User: A phenylalanine sits just after the catalytic cysteine of this protein-tyrosine-phosphatase from flowering plants. How does a 93-residue minibinder meet the surface around it?

The target is: MPYLVRENLFIGNIGDAAEVLQNGSSDITHILSMLSTASISIFSEWRSGLTIPTKEIKTHYVGASETEDDSASEDESTELSSSAMSPGKVLYSLEYAGKDLKVVRMAVPMRDMESENLLDHLDVCLNFIDESRKKGSVLVHCFAGVSRSATIITAYLMRSEHLSQEDALLSLRQSCEFVCPNDGFLDQLKMFEEMGFKVDRSCSIYKRFRLKVLGKLSSFSFYA

The starting binder is: MSKEKLRRLRLSLKQIEKSKEELERFFSQIFFDLAEYVSSISSSSSSSSSSSSSDSEELLSFFFKVAKSKMNEVDQEIKSIEQKIEEEERKEE

Co-folded model of the target and the binder:
């Protein structure tokens, strides 16, 4: 059963998303899925031939997300621009899904790990939540609804309601006590707050974050 | 402070375990529906069943491989949070 956080905004687990996609929902019209790359295919591999209808709208890759929106009518342009750069690193994908293809689903590849780069996904996720709430209701979920989806909703509340990370998370816990973003995500939400609820890749806060993430990975590889 | 973090981790683990059970039921439902569909095709096309039977076994085998891969990933996530709980329990001592 998904939990109501705000008007037209729900948090849930993978079972809640599967229920909406398989059997429909009177309320939920949009889904934001925060799953690992391997877990994203749970719905894609099965629904394409077996259980849940889908129709891909687009897949957006890291490094291909510049101002090519003015070429939105050129699907060929998207194929050409993304073919050589990073075919295996997806920023997000969009699809129509579920019974009668009535649900709009955005899938974002993300593991529940402290080293995951949450900041690079925030703008696209928060914009999707905003647009989805205007058109209907959005379910934001990960596997368990504990960390990844909780983090995204906390960031959304921070930006939309001008709340500190602590106050936004406290508010979310009133609806959903078990949420527990991992410490790396909490650190990144603090950086998001310090950046004024906008991710600016040119600012010193973001550059320090990238160095910190790379530094942890480098030292781990030397001693592993 | 550490007691509150430990309480939250245990609540989170319970939620992850619940989500795993829900996913297992989802897989079981799909498997039974797929097996019923495959069985229905085999009965209907008994005159040319040898080709149909081979394709049906490949489809079932593919489904099991995908489901098992997803369950292994879930078990790794559970193991990770259990390790965090053990670490926090050592800090309490």
């Amino acid at each position: 059963m998904p939990y109501l956080v705000r008007e037209n905004l729900f948090i849930g687990n993978i079972g809640d998303a599967a229920e909406v996609l398989q059997n429909g929902s009177s309320d939920i019209t949009h889904i934001l899925s925060m799953l690992s790359t391997a877990s994203i295919s749970i719905f894609s591999e099965w629904r394409s031939g077996l259980t849940i209808p889908t129709k891909e709208i687009k897949t957006h890759y890291v490094g291909a997300s510049e101002t090519e929106d003015d070429s939105a009518s050129e699907d060929e342009s998207t194929e050409l621009s993304s073919s050589a750069m990073s075919p295996g690193k997806v920023l997000y994908s969009l699809e129509y899904a579920g019974k009668d293809l009535k649900v709009v689903r955005m899938a974002v590849p993300m593991r529940d790990m402290e080293s995951e780069n949450l900041l690079d996904h925030l703008d696209v996720c928060l914009n999707f939540i905003d647009e989805s709430r205007k058109k209907g209701s959005v379910l934001v979920h990960c596997f368990a609804g504990v960390s990844r989806s909780a983090t995204i909703i906390t960031a959304y509340l921070m930006r939309s309601e001008h709340l500190s990370q602590e106050d936004a998370l406290l508010s979310l816990r009133q609806s959903c006590e078990f949420v527990c973003p991992n410490d790396g995500f909490l650190d990144q939400l603090k950086m998001f707050e310090e950046m004024g609820f906008k991710v600016d890749r040119s600012c010193s806060i973001y550059k320090r974050f990238r160095l910190k993430v790379l530094g942890k990975l480098s030292s781990f590889s030397f001693y592993a | 402070m550490s007691k509150e973090k430990l309480r939250r981790l245990r609540l989170s683990l319970k939620q992850i375990e619940k989500s795993k059970e829900e996913l297992e039921r989802f897989f079981s439902q799909i498997f039974f529906d797929l097996a019923e569909y495959v069985s229905s095709i085999s009965s209907s096309s008994s005159s040319s069943s040898s080709s149909s039977s081979s394709d049906s076994e490949e489809l079932l085998s593919f489904f099991f491989k995908v489901a098992k891969s997803k369950m292994n990933e879930v078990d790794q996530e559970i193991k990770s949070i259990e390790q965090k709980i053990e670490e926090e329990e050592r800090k309490e001592e």

Expert: The structures and binding effects discussed here all come from computation, and none is an experimental finding. That phenylalanine, the target's Phe143, touches the binder's Ser19, Leu23 and Val74. The binder's first helix makes most of the contacts, running from the target's Arg173 and Phe178, past Ala144 and Asn13, to Ile42 and Trp46. Its second helix also reaches the target's Ser39.

User: The first candidate is F26Y. Phe26, in the binder's first helix, rests against the target's Ala18 and Gln22. What does an added hydroxyl do?

Expert: The candidate is predicted to bind more weakly, so the starting design remains the running best. Tyr26 touches the same residues. Its hydroxyl may be partly shielded from water without a hydrogen bond in return.

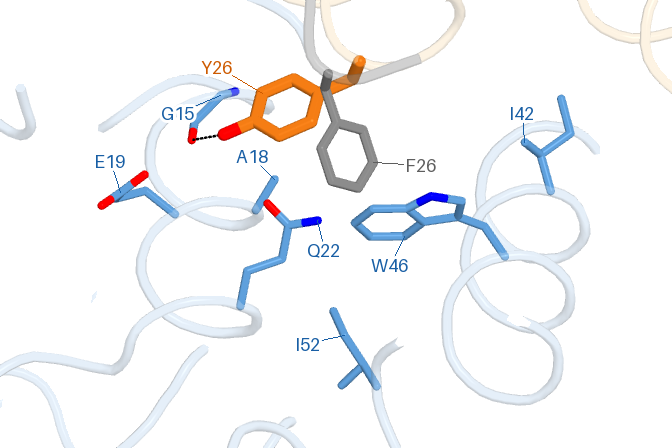
Close-up of F26Y near the target's Ala18, Gln22 and Trp46, with the old side chain gray, the new one orange and target residues blue. In every panel, a dashed line is a polar contact in that particular model; some don't hold up in repeat predictions, and the text doesn't count them.

User: What about K84Q? Lys84, in the binder's second helix, has no lasting contact with the target.

Expert: Predicted affinity falls sharply, and the binder no longer has a reliable modelled placement. The mutation removes a positive charge, but the contacts do not explain so large an effect. Lys84 stays.

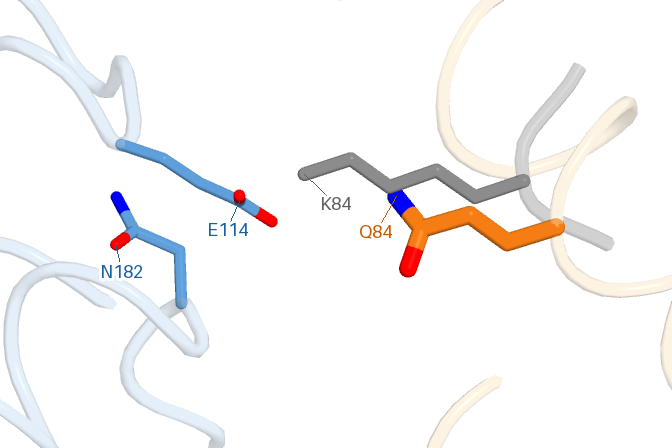
Close-up of K84Q with the target's Glu114 and Asn182.

User: L11I changes a first-helix leucine that lies against the target's Glu177 and Phe178. How does its isomer fare?

Expert: It brings a large predicted loss and is dropped. The binding arrangement becomes uncertain, so no new contacts can be trusted. Isoleucine branches next to the backbone, which may suit both the helix and this patch less well.

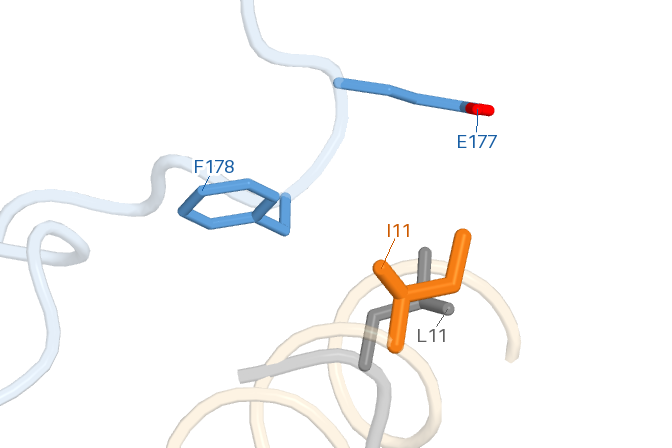
Close-up of L11I with the target's Glu177 and Phe178.

User: F26M replaces the ring that touches the target's Ala18 and Gln22 with a flexible chain. What happens?

Expert: This candidate is predicted to bind more tightly and becomes the running best. Met26 keeps the target's Ala18 and trades Gln22 for Ile14 and Phe43, while the binder's Glu22 picks up the target's Gly15. Methionine probably bends into a nonpolar recess that the rigid rings of phenylalanine and tyrosine cannot reach.

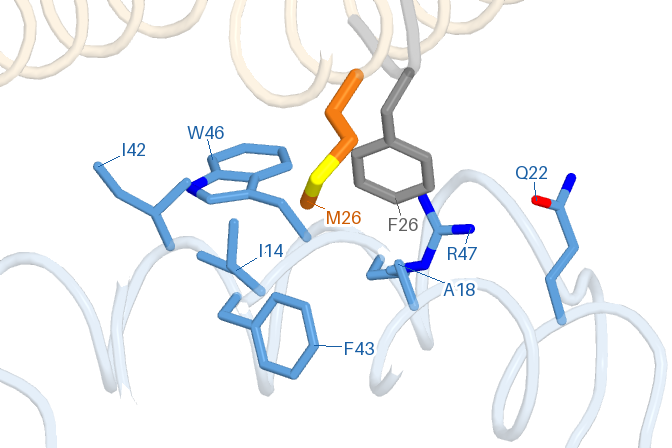
Close-up of F26M with target residues including Ile14, Ala18, Gln22 and Phe43.

User: With Met26 in place, what about Q29F? The binder's Gln29 is further along that helix, with no regular target partner.

Expert: It is inferior by the score, and Gln29 stays. Phe29 finds no steady partner either. An exposed ring may bring no benefit, though the contacts give no clear reason for the predicted loss.

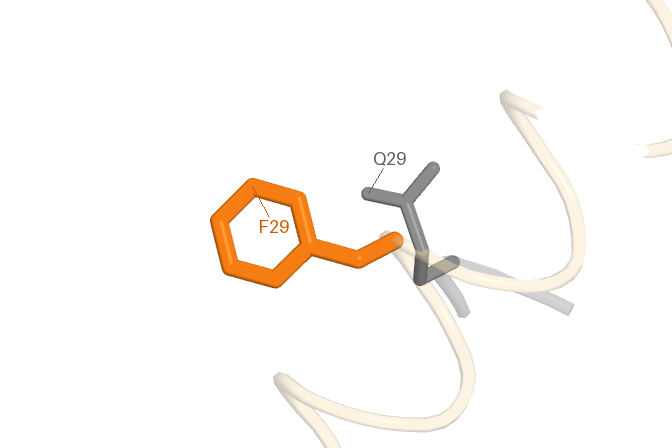
Close-up of Q29F, with no target residue near enough to draw.

User: I81M alters a second-helix isoleucine that makes no persistent target contact. Does it matter?

Expert: Predicted affinity rises, and Met81 joins Met26 in the running best. Met81 also stays off the target, and the binder's Glu22 loses its contact with the target's Gly15. Methionine may suit the helix better, but the interface does not account for the result.

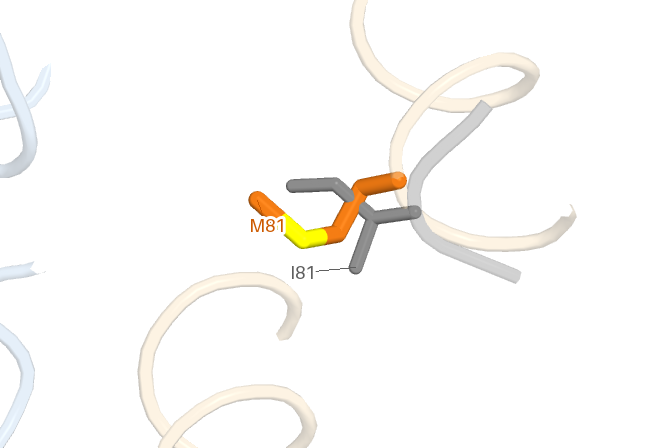
Close-up of I81M, with no target residue in range.

User: Y37E puts an acid in place of a first-helix tyrosine with no stable hold on the target. What is the result?

Expert: Predicted binding is about the same, and the mutation is not kept. Glu37 likewise has no partner, which may explain the tolerance. The binder's Ser12 slips off the target's Val146 without apparent cost.

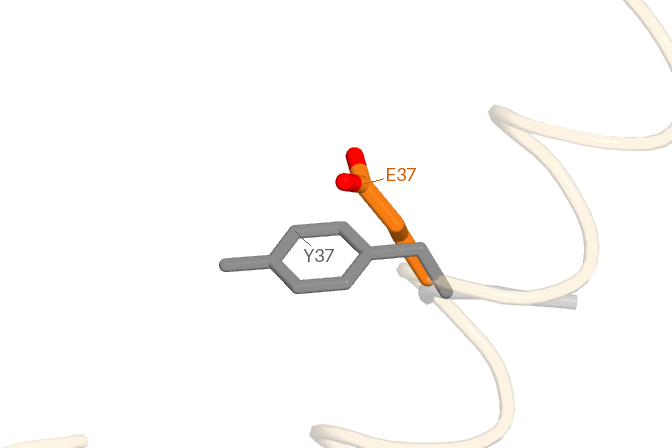
Close-up of Y37E, with no target residue close enough to show.

User: Consider L11H together with K70W. The binder's Leu11 touches the target's Glu177 and Phe178. Lys70, on the second helix, hydrogen-bonds to the target's Ser39 and leans on it and Ile42.

Expert: The pair is predicted to impair binding severely, leaves no dependable model of the complex, and is discarded. Histidine may be too polar for leucine's place, or tryptophan too bulky for lysine's, but their effects cannot be separated.

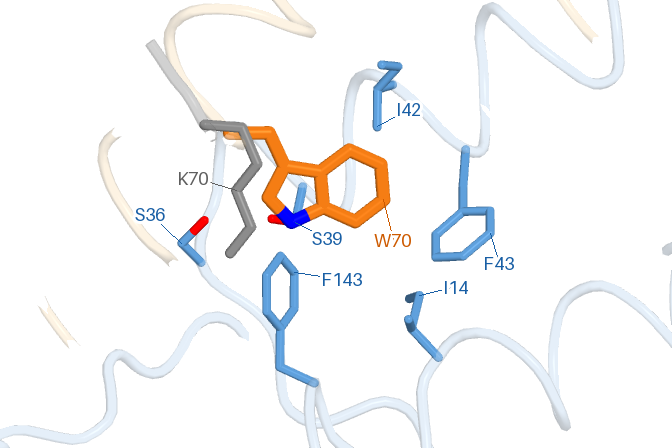
Close-up of K70W with target residues including Ser39, Ile42 and Phe143.

User: And L11V alone, which shortens the side chain lying on the target's Glu177 and Phe178?

Expert: That gives a predicted loss, so Leu11 stays. Val11 still touches both residues, perhaps less snugly. Valine shares isoleucine's early branch, which suggests that leucine's shape matters, though it does not explain why isoleucine fares worse still.

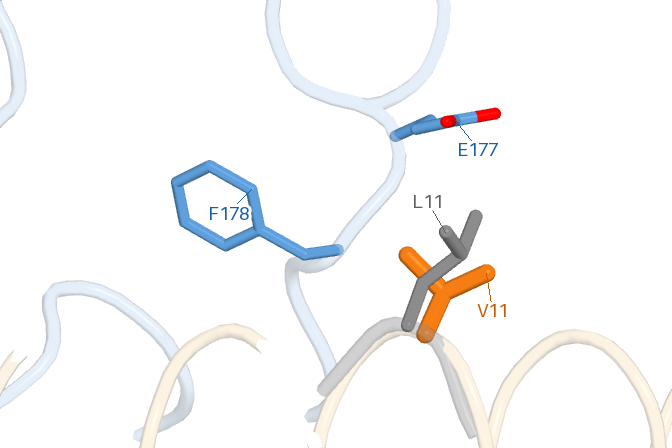
Close-up of L11V beside the target's Glu177 and Phe178.

User: I30V trims a first-helix residue that sits against the target's Trp46. How does that compare?

Expert: It is level with the running best by the score and is not adopted. Val30 still meets the target's Trp46, and the binder's Lys70 gains a contact with the target's Phe143. The smaller nonpolar group seems sufficient here.

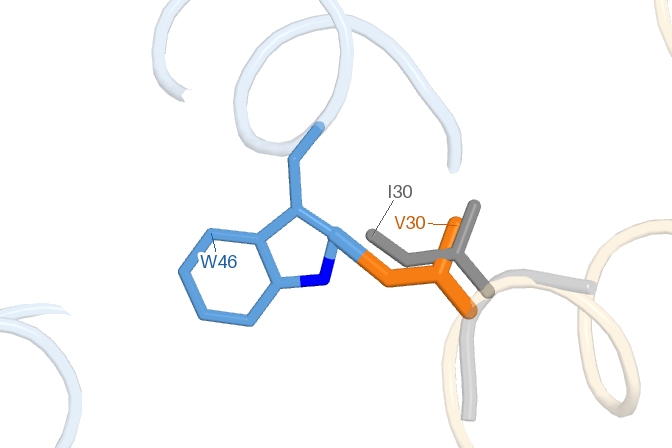
Close-up of I30V with the target's Trp46.

User: What of S12E? The binder's Ser12, in the first helix, touches the target's Val146 and hydrogen-bonds to the backbone of its Phe178.

Expert: The mutation is predicted to impair binding and is left behind. The binder sits differently, and Glu12 holds no steady target contact. A long, charged side chain probably cannot fit where serine's small hydroxyl reaches the backbone.

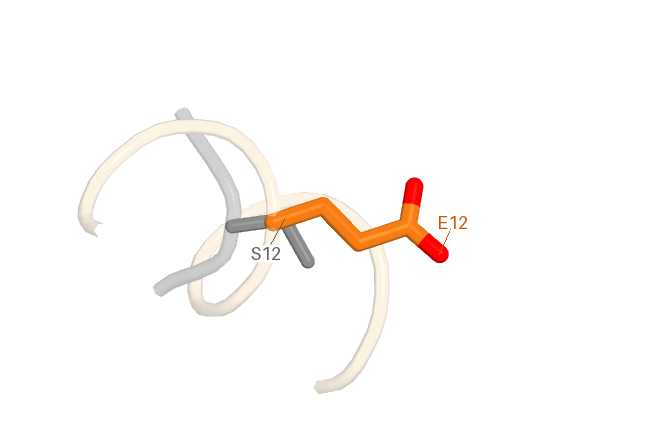
Close-up of S12E, with the old binder laid onto the new pose and no target residue near enough to draw.

User: I16F enlarges a first-helix residue that rests on the target's Ala144. What does the ring do?

Expert: Predicted affinity barely moves, so Ile16 remains. Phe16 keeps the target's Ala144 and adds Phe143. There seems to be room for a ring, but an extra contact need not bring a predicted gain.

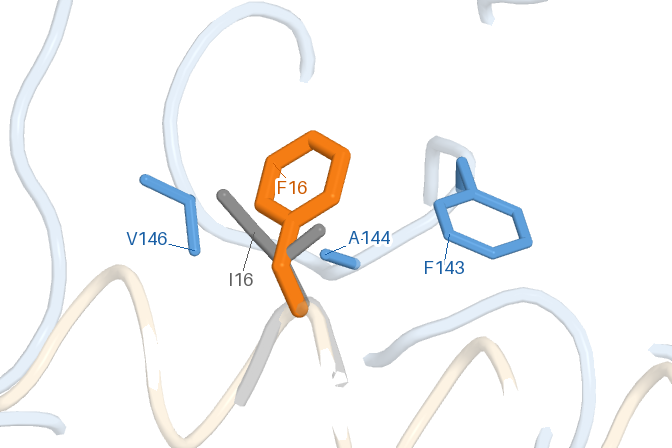
Close-up of I16F with the target's Phe143, Ala144 and Val146.

User: K14Q removes a charge from the first helix, where the binder's Lys14 has no regular target contact. Any effect?

Expert: There is no clear predicted change, and Lys14 is retained. Gln14 also makes no lasting contact, so either polar side chain probably serves.

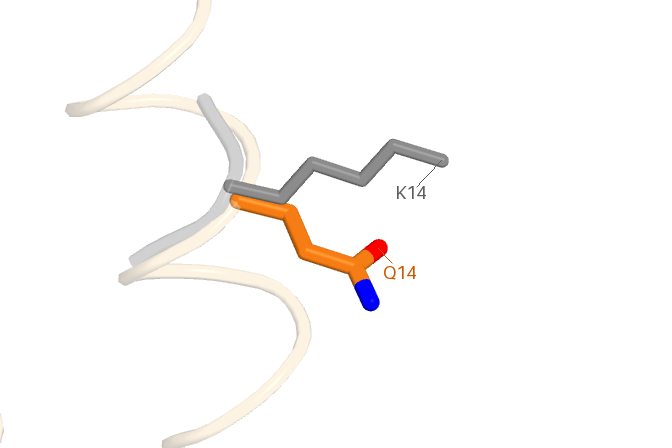
Close-up of K14Q, with no target residue within drawing range.

User: V66N and K70A come together on the second helix. Val66 touches the target's Ile42, while Lys70 contacts the target's Ser39 and Ile42 and hydrogen-bonds to the serine. How do they fare?

Expert: Together they give a predicted gain, and both enter the running best. Asn66 meets the target's Ala38 as well as Ile42, and Ala70 only grazes the target's Ala38 and Ser39. The binder's Phe62 now reaches the target's Ser41, while its Ser12 loses the target's Val146. Removing the long lysine may let the helices settle closer, but neither mutation can take the credit alone.

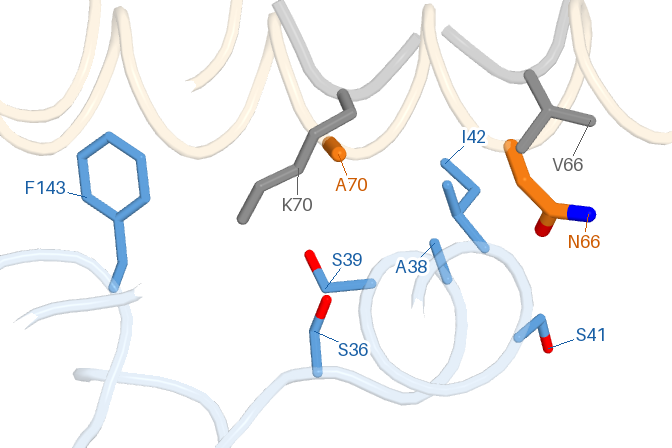
Close-up of K70A and V66N with target residues including Ala38, Ser39, Ser41 and Ile42.

User: E93S changes the binder's terminal residue, which lies in a loop and has no firm target contact. What follows?

Expert: Predicted binding is essentially unchanged, and Glu93 stays. Ser93 has no partner either, as might be expected of a free chain end.

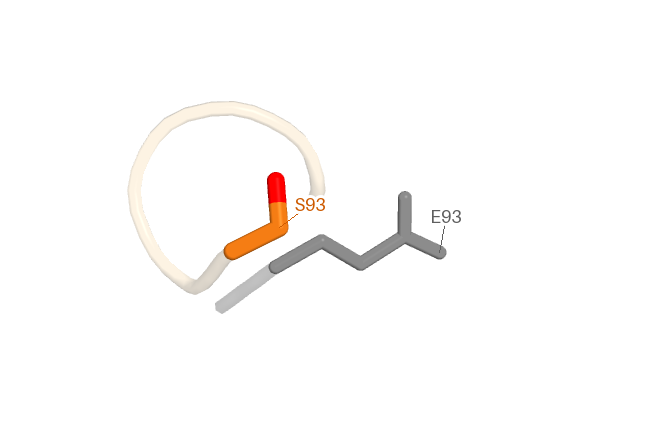
Close-up of E93S, with no target residue nearby to show.

User: Q29F comes up again, now alongside Met81, Asn66 and Ala70. The binder's Gln29 still has no steady partner. What happens in this setting?

Expert: The candidate roughly ties the running best by the score and is not kept. Phe29 now brushes the target's Trp46. That might offset the earlier predicted loss, though so light a contact is weak evidence.

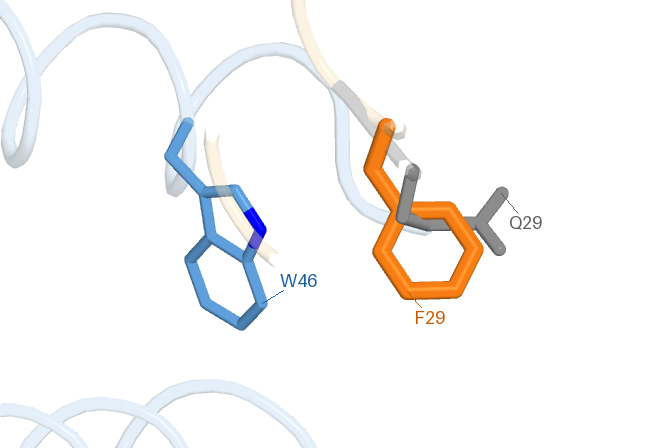
Close-up of Q29F with the target's Trp46.

User: How about L9H, where the binder's first-helix leucine just skims the target's Cys180?

Expert: It makes little difference to predicted affinity, and Leu9 remains. His9 skims the same cysteine, suggesting that this edge position demands little of its side chain.

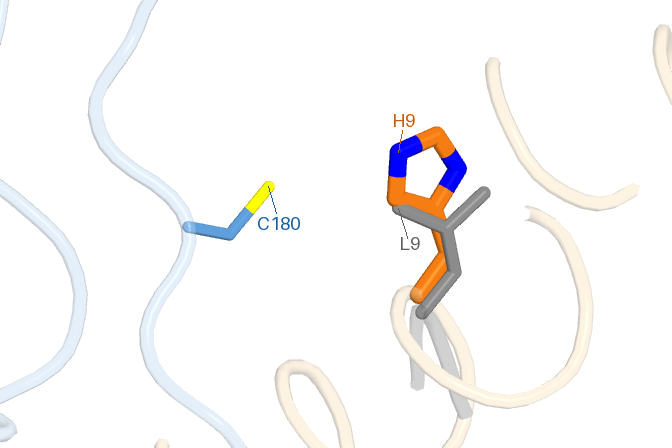
Close-up of L9H with the target's Cys180.

User: E57K reverses a charge on the second helix, where the binder's Glu57 has no sustained target contact. What does that do?

Expert: The two are comparable by the score, so the running best stands. Lys57 also stays off the target, and its charge is probably too remote to matter.

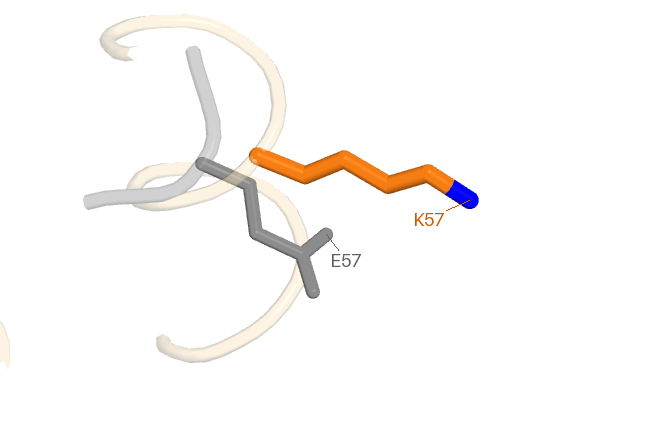
Close-up of E57K, with no target residue close enough to draw.

User: Which design is best overall?

Expert: The one carrying F26M, V66N, K70A and I81M. It shows a large predicted gain over the start, and its interface is modelled with confidence.

Its sequence is: MSKEKLRRLRLSLKQIEKSKEELERMFSQIFFDLAEYVSSISSSSSSSSSSSSSDSEELLSFFFKNAKSAMNEVDQEIKSMEQKIEEEERKEE

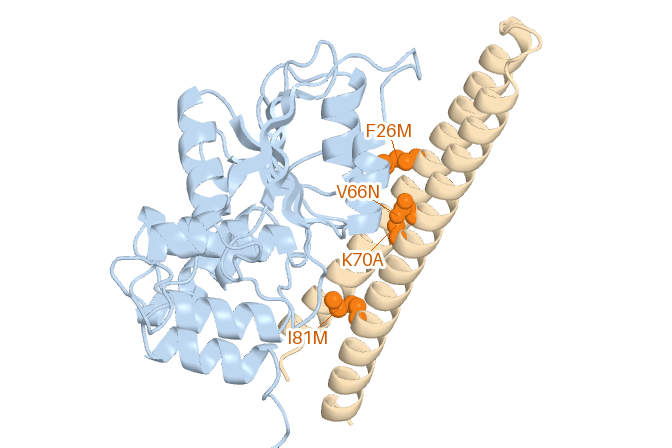
The whole final complex, with the target pale blue, the binder pale orange and the side chains that differ from the start as orange spheres.

User: What does this target want from a binder?

Expert: On the first helix, the predictions favor leucine at position 11 against the target's Glu177 and Phe178, and a small hydrogen-bonding serine at 12 for that phenylalanine's backbone. At 26 they favor flexible, nonpolar methionine, which ends up against the target's Ala18, Phe43 and Trp46. Positions 16 and 30 accept nonpolar side chains of differing size. On the second helix, Asn66 and Ala70 are favored as a pair near the target's Ala38, Ser39 and Ile42.

Other modelled contacts come from positions never varied, so their ideal side chains are unknown. The binder's Leu23 and Val74 cover the target's Phe143, and its Phe27 and Phe63 meet the target's Ile42. Among the binder's polar residues, Gln15 hydrogen-bonds to the backbone of the target's Ala144, Ser19 and Glu22 to the target's Asn13, and Glu73 to the target's Ser36. The binder's Glu77 forms a salt bridge with the target's Arg148 but lies near its Asp112, and the binder's Arg8 also faces a like charge in the target's Arg173.

The predictions favor keeping Met81 and Lys84 in the binder, although contacts explain neither. They argue against isoleucine or valine at 11, glutamate at 12, the rings of phenylalanine or tyrosine at 26, and His11 combined with Trp70.